# Fitting a nanobody to a fervidolysin-like prodomain

How does a binder cover a patch of oily, aromatic side chains while satisfying the polar loops around it? Burying hydrocarbon tends to pay, but burying a polar group without a partner costs. Our target, a fervidolysin-like N-terminal prodomain domain-containing protein from Neocallimastigaceae, poses this problem.

Target sequence: MNFGLDQPKISETEYSPSTLIIFVDSNIGKDDLKKAIEEYQAEVIYDYNSFNSMAIKIPSGKTIEEAIQYFQNVKGVIMVNRDQKSQLF

Starting nanobody: QVQLQESGGGLVQAGGSLRLSCTYSGQTFRILSLGWFRQAPGKERETVATILPSNGFPQYADAVKGRFTISRDNAKDTVYLEMNSLKPEDTAVYYCASLSWEGVDDVYMNWGQGTQVTVSS

All structures and binding changes here come from computation, not laboratory measurement. Numbering is sequential along each chain, not by an antibody scheme. Substituted residues are the binder's, and the partners they touch are the target's. Each mutant is built on and compared with the incumbent, the best design so far.

## Isoleucine in place of Gln59, aspartate in place of Trp101, tyrosine in place of Gly103

Problem: In CDR2, Gln59 hydrogen-bonds to target Val24 and Ser26. In CDR3, Trp101 covers Thr19, Ile21, Arg82 and Asp83, while Gly103 grazes Asp83. What happens?

Solution: Predicted affinity decreases sharply, and no reliable pose emerges. Lost hydrogen bonds and a new charge near Asp83 are both suspects.

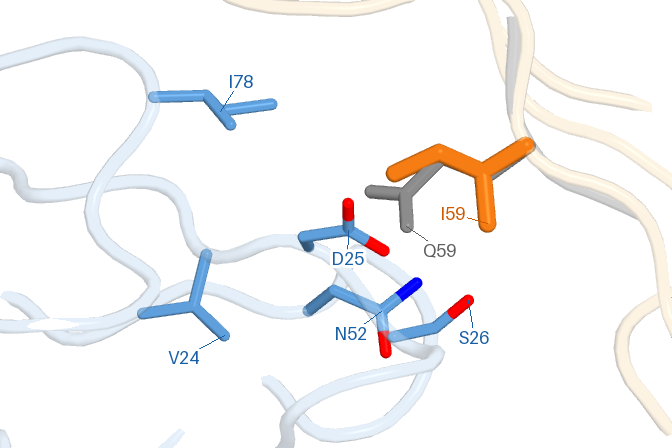
Isoleucine in place of Gln59, overlaid on the incumbent's pose by Val24 and Ser26, with old side chains gray, new orange and target residues blue. These views use one predicted model apiece and draw its polar contacts as dashes; only those that persist from model to model count as bonds in the text.

## Threonine in place of Ser98, leucine in place of Trp101, aspartate in place of Asn110

Problem: Within CDR3, Ser98 brushes target Phe51, Trp101 has its broad footprint, and Asn110 lacks a steady partner. How does the mutant fare?

Solution: It scores below the incumbent. Leu101 reaches only Asp83, suggesting that leucine cannot cover what the ring does.

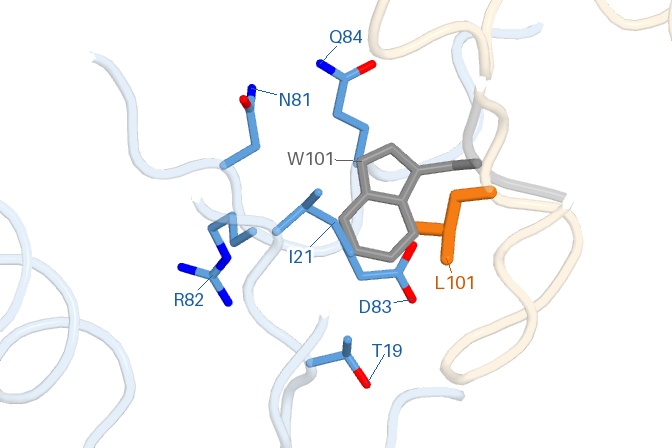
Leucine in place of Trp101, near Thr19, Ile21 and Asp83.

## Glutamate in place of Met109

Problem: Met109, in CDR3, lies against target Phe3 and Phe51. What does a charge do here?

Solution: The mutant is far less likely to bind, by the model, and cannot be placed confidently. Aromatic neighbours probably compensate poorly for the water a carboxylate sheds.

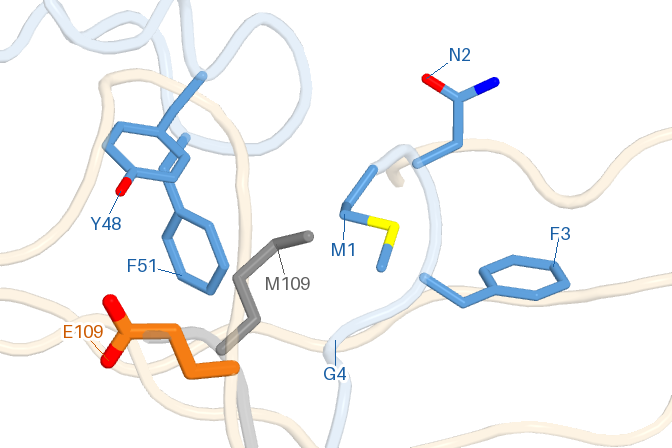
Glutamate in place of Met109, overlaid on the incumbent's pose by Phe3 and Phe51.

## Valine in place of Leu32, lysine in place of Gln59, asparagine in place of Glu102

Problem: CDR1's Leu32 meets target Ile21, Phe23 and Asn81. Gln59 bonds to backbone, and CDR3's Glu102 has no lasting contact. What follows?

Solution: The modelled interface deteriorates badly. Without a trustworthy pose, we cannot apportion blame.

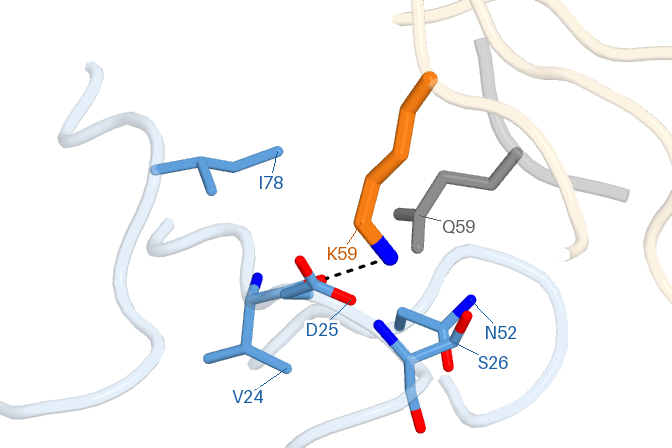
Lysine in place of Gln59, near Val24, Asp25 and Ser26.

## Isoleucine in place of Leu32, proline in place of Ser33, threonine in place of Gly103

Problem: Leu32 and Ser33 share target Phe23, Ser33 also meets Phe51, and Gly103 skims Asp83. Stronger or weaker?

Solution: We expect a weaker binder. The pose shifts, and although Pro33 keeps both rings, Ile32 loses steady contact. Branching nearer the backbone may fit poorly.

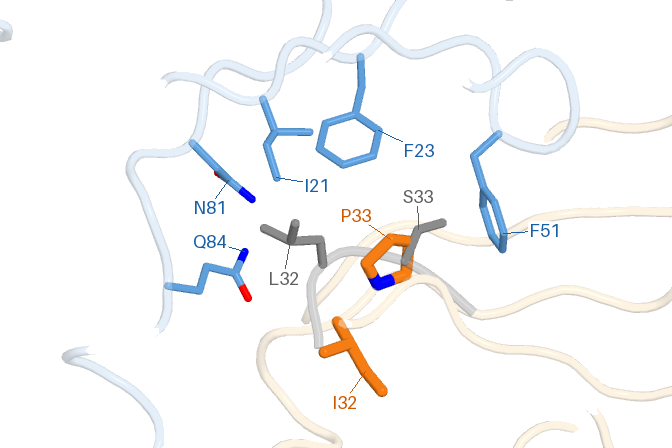
Proline in place of Ser33 and isoleucine in place of Leu32, near Ile21, Phe23 and Phe51.

## Phenylalanine in place of Gly35, methionine in place of Gln59, histidine in place of Leu99

Problem: CDR1's Gly35 grazes target Phe51, Gln59 holds the Ser26 loop, and CDR3's Leu99 nestles among Ile21, Phe23, Tyr48 and Phe51. Which way does this go?

Solution: Predicted affinity decreases, in a different pose. Phe35 meets Tyr48, Met59 meets Phe23 and Phe51, and His99 hydrogen-bonds to Tyr48 and Asp83. These apparently cannot replace the original packing.

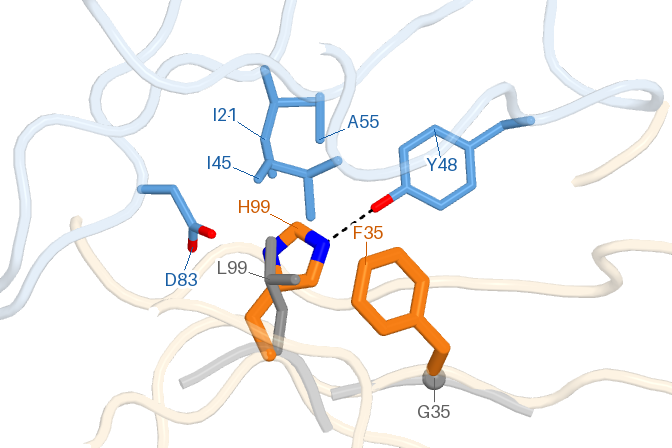
Histidine in place of Leu99 and phenylalanine in place of Gly35, near Ile21, Tyr48 and Asp83, with the old binder overlaid on the new pose.

## Alanine in place of Phe29

Problem: Phe29, in CDR1, only brushes target Gln87. Does its ring matter?

Solution: The modelled interface improves, and this mutant becomes the incumbent. Ala29 has no steady partner, but binder Asp105 trades a hydrogen bond to Ser16 for bonds to the Ser18 and Thr19 backbone. The benefit seems indirect.

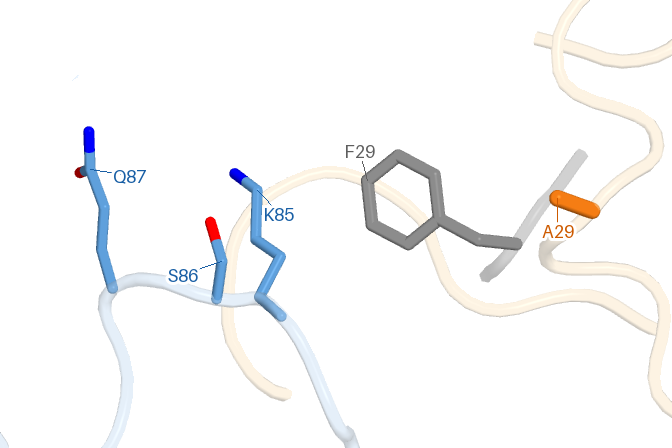
Alanine in place of Phe29, near Lys85, Ser86 and Gln87.

## Glutamate in place of Met109, with Ala29 present

Problem: Met109 now rests on target Tyr48 and Phe51. Does the context change the answer?

Solution: The mutant scores far below the incumbent, again without a dependable pose. The aromatic surroundings still seem to disfavor charge.

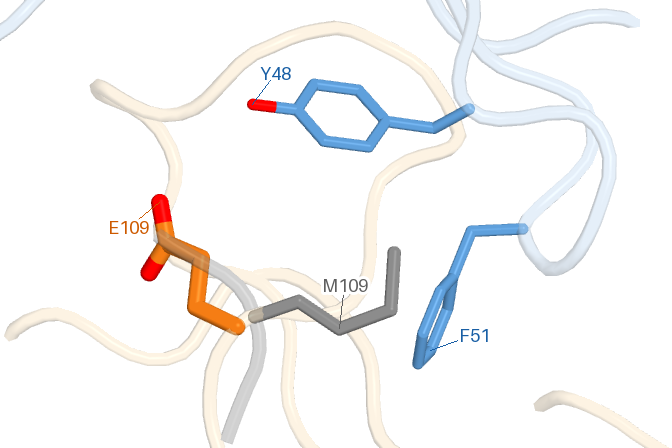
Glutamate in place of Met109, overlaid on the incumbent's pose by Tyr48 and Phe51.

## Isoleucine in place of Arg30, asparagine in place of Leu52, glutamate in place of Asp105

Problem: CDR1's Arg30 forms a salt bridge with target Asp83. CDR2's Leu52 contacts Phe23, Ile78 and Met79, and CDR3's Asp105 bonds to Ser18 and Thr19. What results?

Solution: Predicted affinity plunges, leaving no credible pose. Three anchors change together, so any could be responsible.

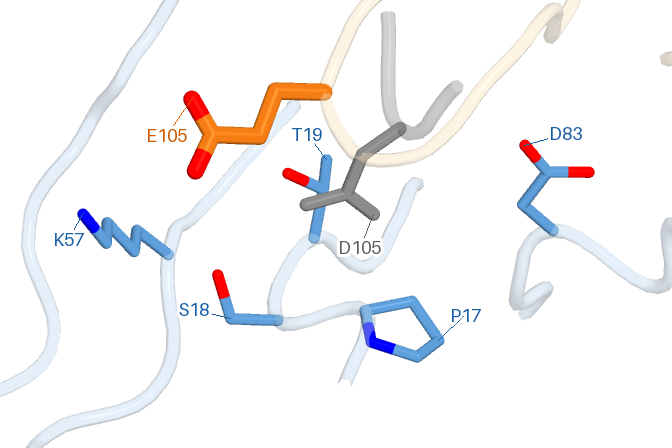
Glutamate in place of Asp105, overlaid on the incumbent's pose by Ser18 and Thr19.

## Tyrosine in place of Thr50

Problem: Thr50, in CDR2, touches target Phe51. What does a larger side chain do?

Solution: Predicted affinity is about unchanged, and the incumbent stays. Tyr50 adds Phe23 packing and hydrogen bonds to Asn52 and the Phe51 backbone. However, binder Phe57 leaves Ile78 and Gln59 releases Val24, so gains and losses plausibly cancel.

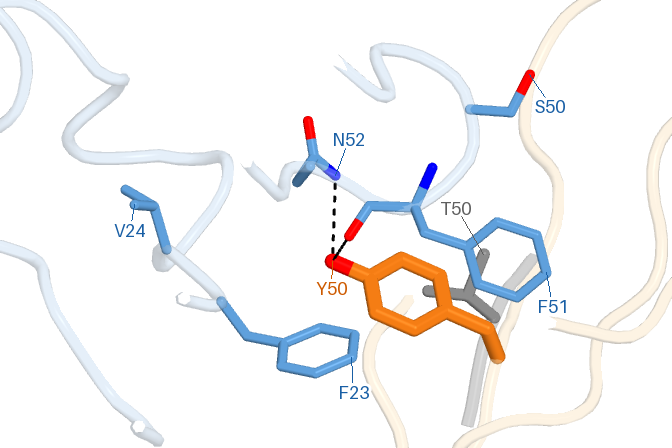
Tyrosine in place of Thr50, near Phe23, Phe51 and Asn52.

## Phenylalanine in place of Leu34, phenylalanine in place of Trp101, isoleucine in place of Tyr108

Problem: CDR1's Leu34 skims target Phe51, and CDR3's Tyr108 skims Tyr48. Trp101 spans Thr19, Ile21 and Asn81 through Asp83. What do you expect?

Solution: The modelled interface deteriorates. Phe101 misses Thr19 and Asn81, and Ile108 has no stable contact. Thinner packing may contribute, though no substitution is isolated.

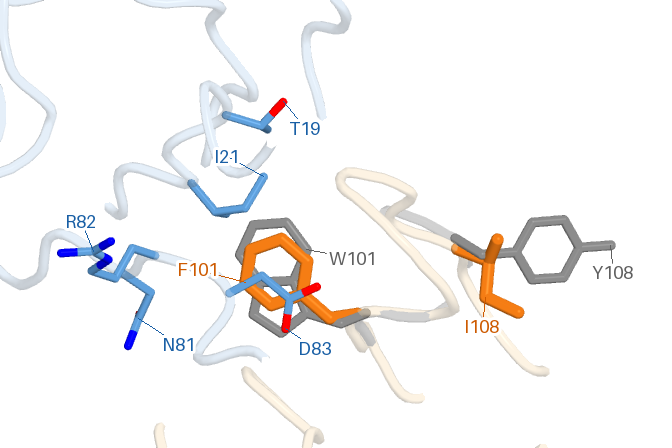
Phenylalanine in place of Trp101 and isoleucine in place of Tyr108, with Thr19, Ile21 and Asp83.

## Isoleucine in place of Ser33, valine in place of Leu52, leucine in place of Ser54

Problem: Ser33 and Leu52 both touch target Phe23, while Leu52 and its CDR2 neighbour Ser54 share Met79. How does this reshaping fare?

Solution: A much weaker binder is expected. Ile33 and Leu54 keep their partners, but Val52 retains only Met79, and binder Leu99 loses Phe23. The hydrophobic centre probably fits less closely.

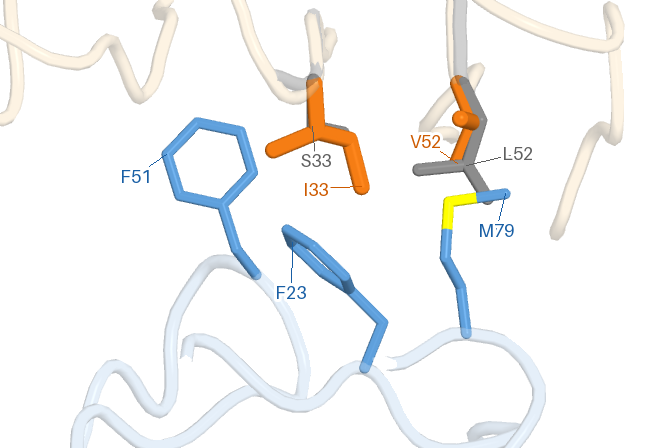
Isoleucine in place of Ser33 and valine in place of Leu52, near Phe23, Phe51 and Met79, with the old binder overlaid on the new pose.

## Serine in place of Leu52

Problem: Leu52 bridges target Phe23, Ile78 and Met79. What if it alone changes?

Solution: The mutant is less likely to bind, by the model. Ser52 reaches only Met79, and binder Phe57 loses Ile78. As with valine, reach seems lacking.

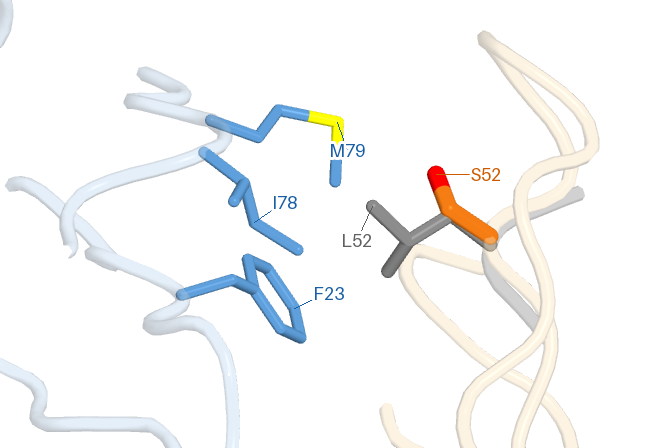
Serine in place of Leu52, near Phe23, Ile78 and Met79.

## Leucine in place of Asp105

Problem: Asp105 lies against target Pro17 and hydrogen-bonds to Ser18 and Thr19. Is similar size enough?

Solution: Predicted affinity decreases steeply. Leu105 holds nothing steadily, the pose shifts, and binder Arg30 loses its salt bridge. Leucine's side chain cannot accept hydrogen bonds, which likely unmoors the loop.

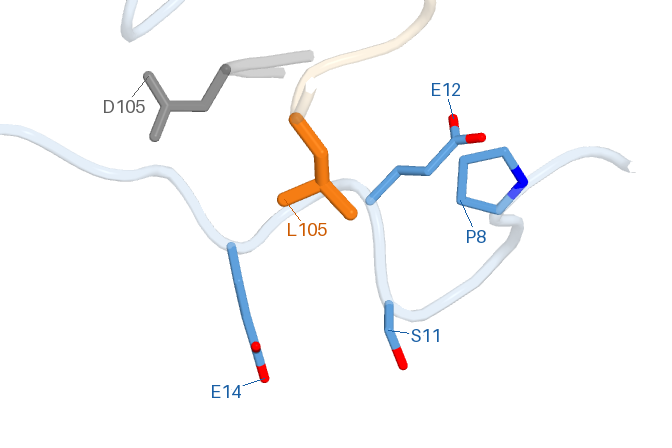
Leucine in place of Asp105, with Pro8, Ser11, Glu12 and Glu14, and the old binder overlaid on the new pose.

## Tyrosine in place of Leu32, isoleucine in place of Ser54, glycine in place of Trp101

Problem: Leu32 and Trp101 share target Ile21 and Asn81, and Ser54 touches Met79. What happens when bulk is redistributed?

Solution: This mutant scores below the incumbent. In a shifted pose, Tyr32 keeps only Ile21, Ile54 grazes Met79 and Gly101 loses contact. Tyrosine apparently cannot make up for the missing ring.

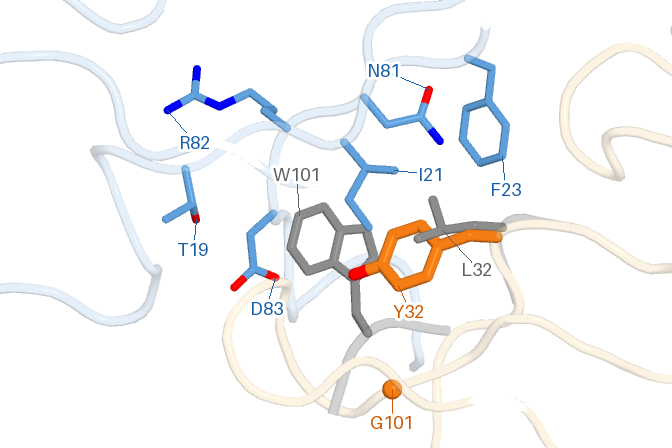
Tyrosine in place of Leu32 and glycine in place of Trp101, near Ile21, Phe23 and Asn81.

## Serine in place of Asn55, leucine in place of Phe57, isoleucine in place of Leu99

Problem: In CDR2, Asn55 meets target Met79 and Phe57 meets Ile78. Leu99 contacts Phe23, Tyr48 and Phe51. Does anything change?

Solution: The mutant scores about level, so the incumbent remains. Contacts thin at all three positions, though Ile99 keeps Tyr48 and Phe51. A new hydrogen bond from binder Trp101 to Asn81 may compensate.

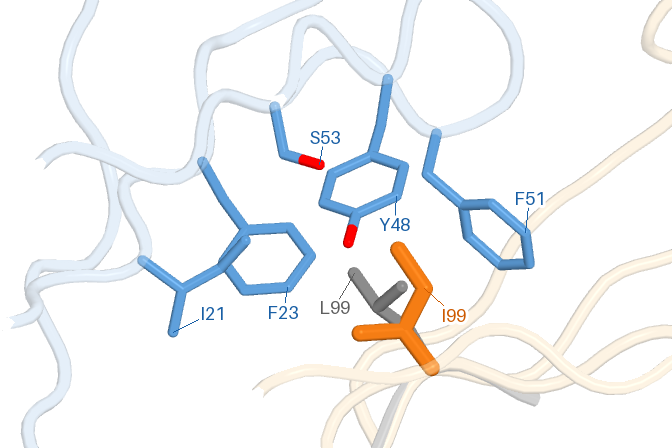
Isoleucine in place of Leu99, near Phe23, Tyr48 and Phe51.

## Glutamate in place of Ser54, threonine in place of Pro58, phenylalanine in place of Trp101

Problem: Ser54 touches target Met79, CDR2's Pro58 has no regular partner, and Trp101 stretches from Thr19 to Asp83. What is your guess?

Solution: Predicted affinity increases, and all three substitutions enter the incumbent. Glu54 keeps Met79 and hydrogen-bonds to Asn81, while Phe101 retains the other tryptophan contacts. The new bond may help, but Phe101 also appeared in a losing mutant, and credit cannot be divided.

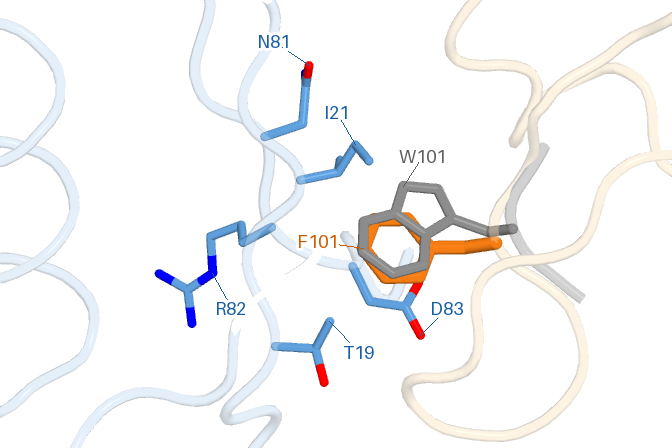
Phenylalanine in place of Trp101, near Thr19, Ile21, Arg82 and Asp83.

## Serine in place of Arg30, alanine in place of Ser33, glutamate in place of Met109

Problem: Arg30 pairs with target Asp83, Ser33 touches Phe23 and Phe51, and Met109 touches Tyr48 and Phe51. How does this combination do?

Solution: Binding is far less likely, by the model, and the pose is uncertain. Given its earlier results alone, Glu109 is the leading suspect.

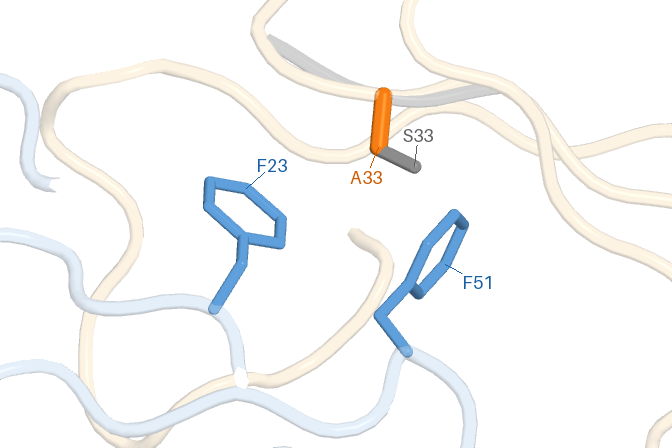
Alanine in place of Ser33, overlaid on the incumbent's pose by Phe23 and Phe51.

## Glycine in place of Thr28, alanine in place of Ser33, arginine in place of Phe57

Problem: CDR1's Thr28 lacks steady contact, Ser33 meets target Phe23 and Phe51, and Phe57 rests on Ile78. Better or worse?

Solution: The modelled interface deteriorates. Ala33 keeps both rings and Arg57 adds a salt bridge to Asp25, but binder Arg30 loses its bridge to Asp83 and Leu99 loses Ile21. Those losses may outweigh the gain.

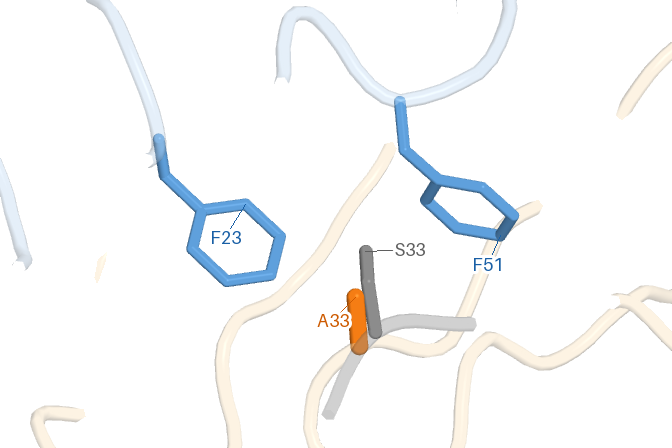
Alanine in place of Ser33, near Phe23 and Phe51.

## What the target wants

The best design carries Ala29, Glu54, Thr58 and Phe101. It scores far above the start, with a moderately confident predicted interface.

Final nanobody: QVQLQESGGGLVQAGGSLRLSCTYSGQTARILSLGWFRQAPGKERETVATILPENGFTQYADAVKGRFTISRDNAKDTVYLEMNSLKPEDTAVYYCASLSFEGVDDVYMNWGQGTQVTVSS

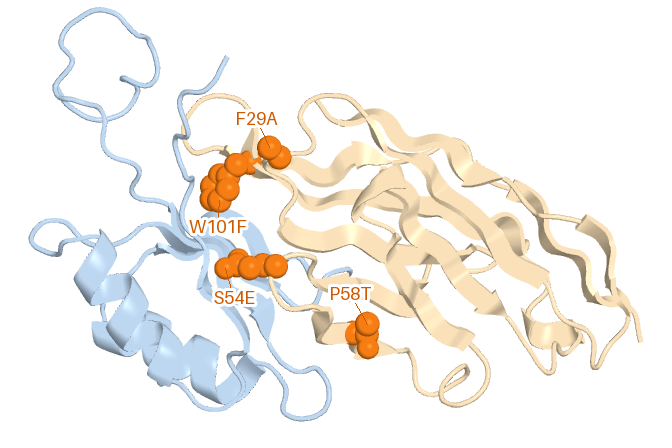
The final complex, target pale blue and binder pale orange, with substituted side chains as orange spheres.

The predictions favor close hydrophobic packing over target Ile21, Phe23, Tyr48, Phe51, Ile78 and Met79, supplied by binder Leu32, Leu52, Leu99 and Met109, with an aromatic ring at position 101. Around the rim they favor matched polar partners, above all Asp105 at target Ser18 and Thr19. Arg30 at Asp83, Gln59 at Val24 and Ser26, and Glu54 at Asn81 fit this pattern but are never tested alone.

They disfavor a carboxylate at binder position 109, a short side chain at 52, leucine at 105 and, compared with alanine, the ring at 29. New contacts appear to help only when the existing anchors stay seated.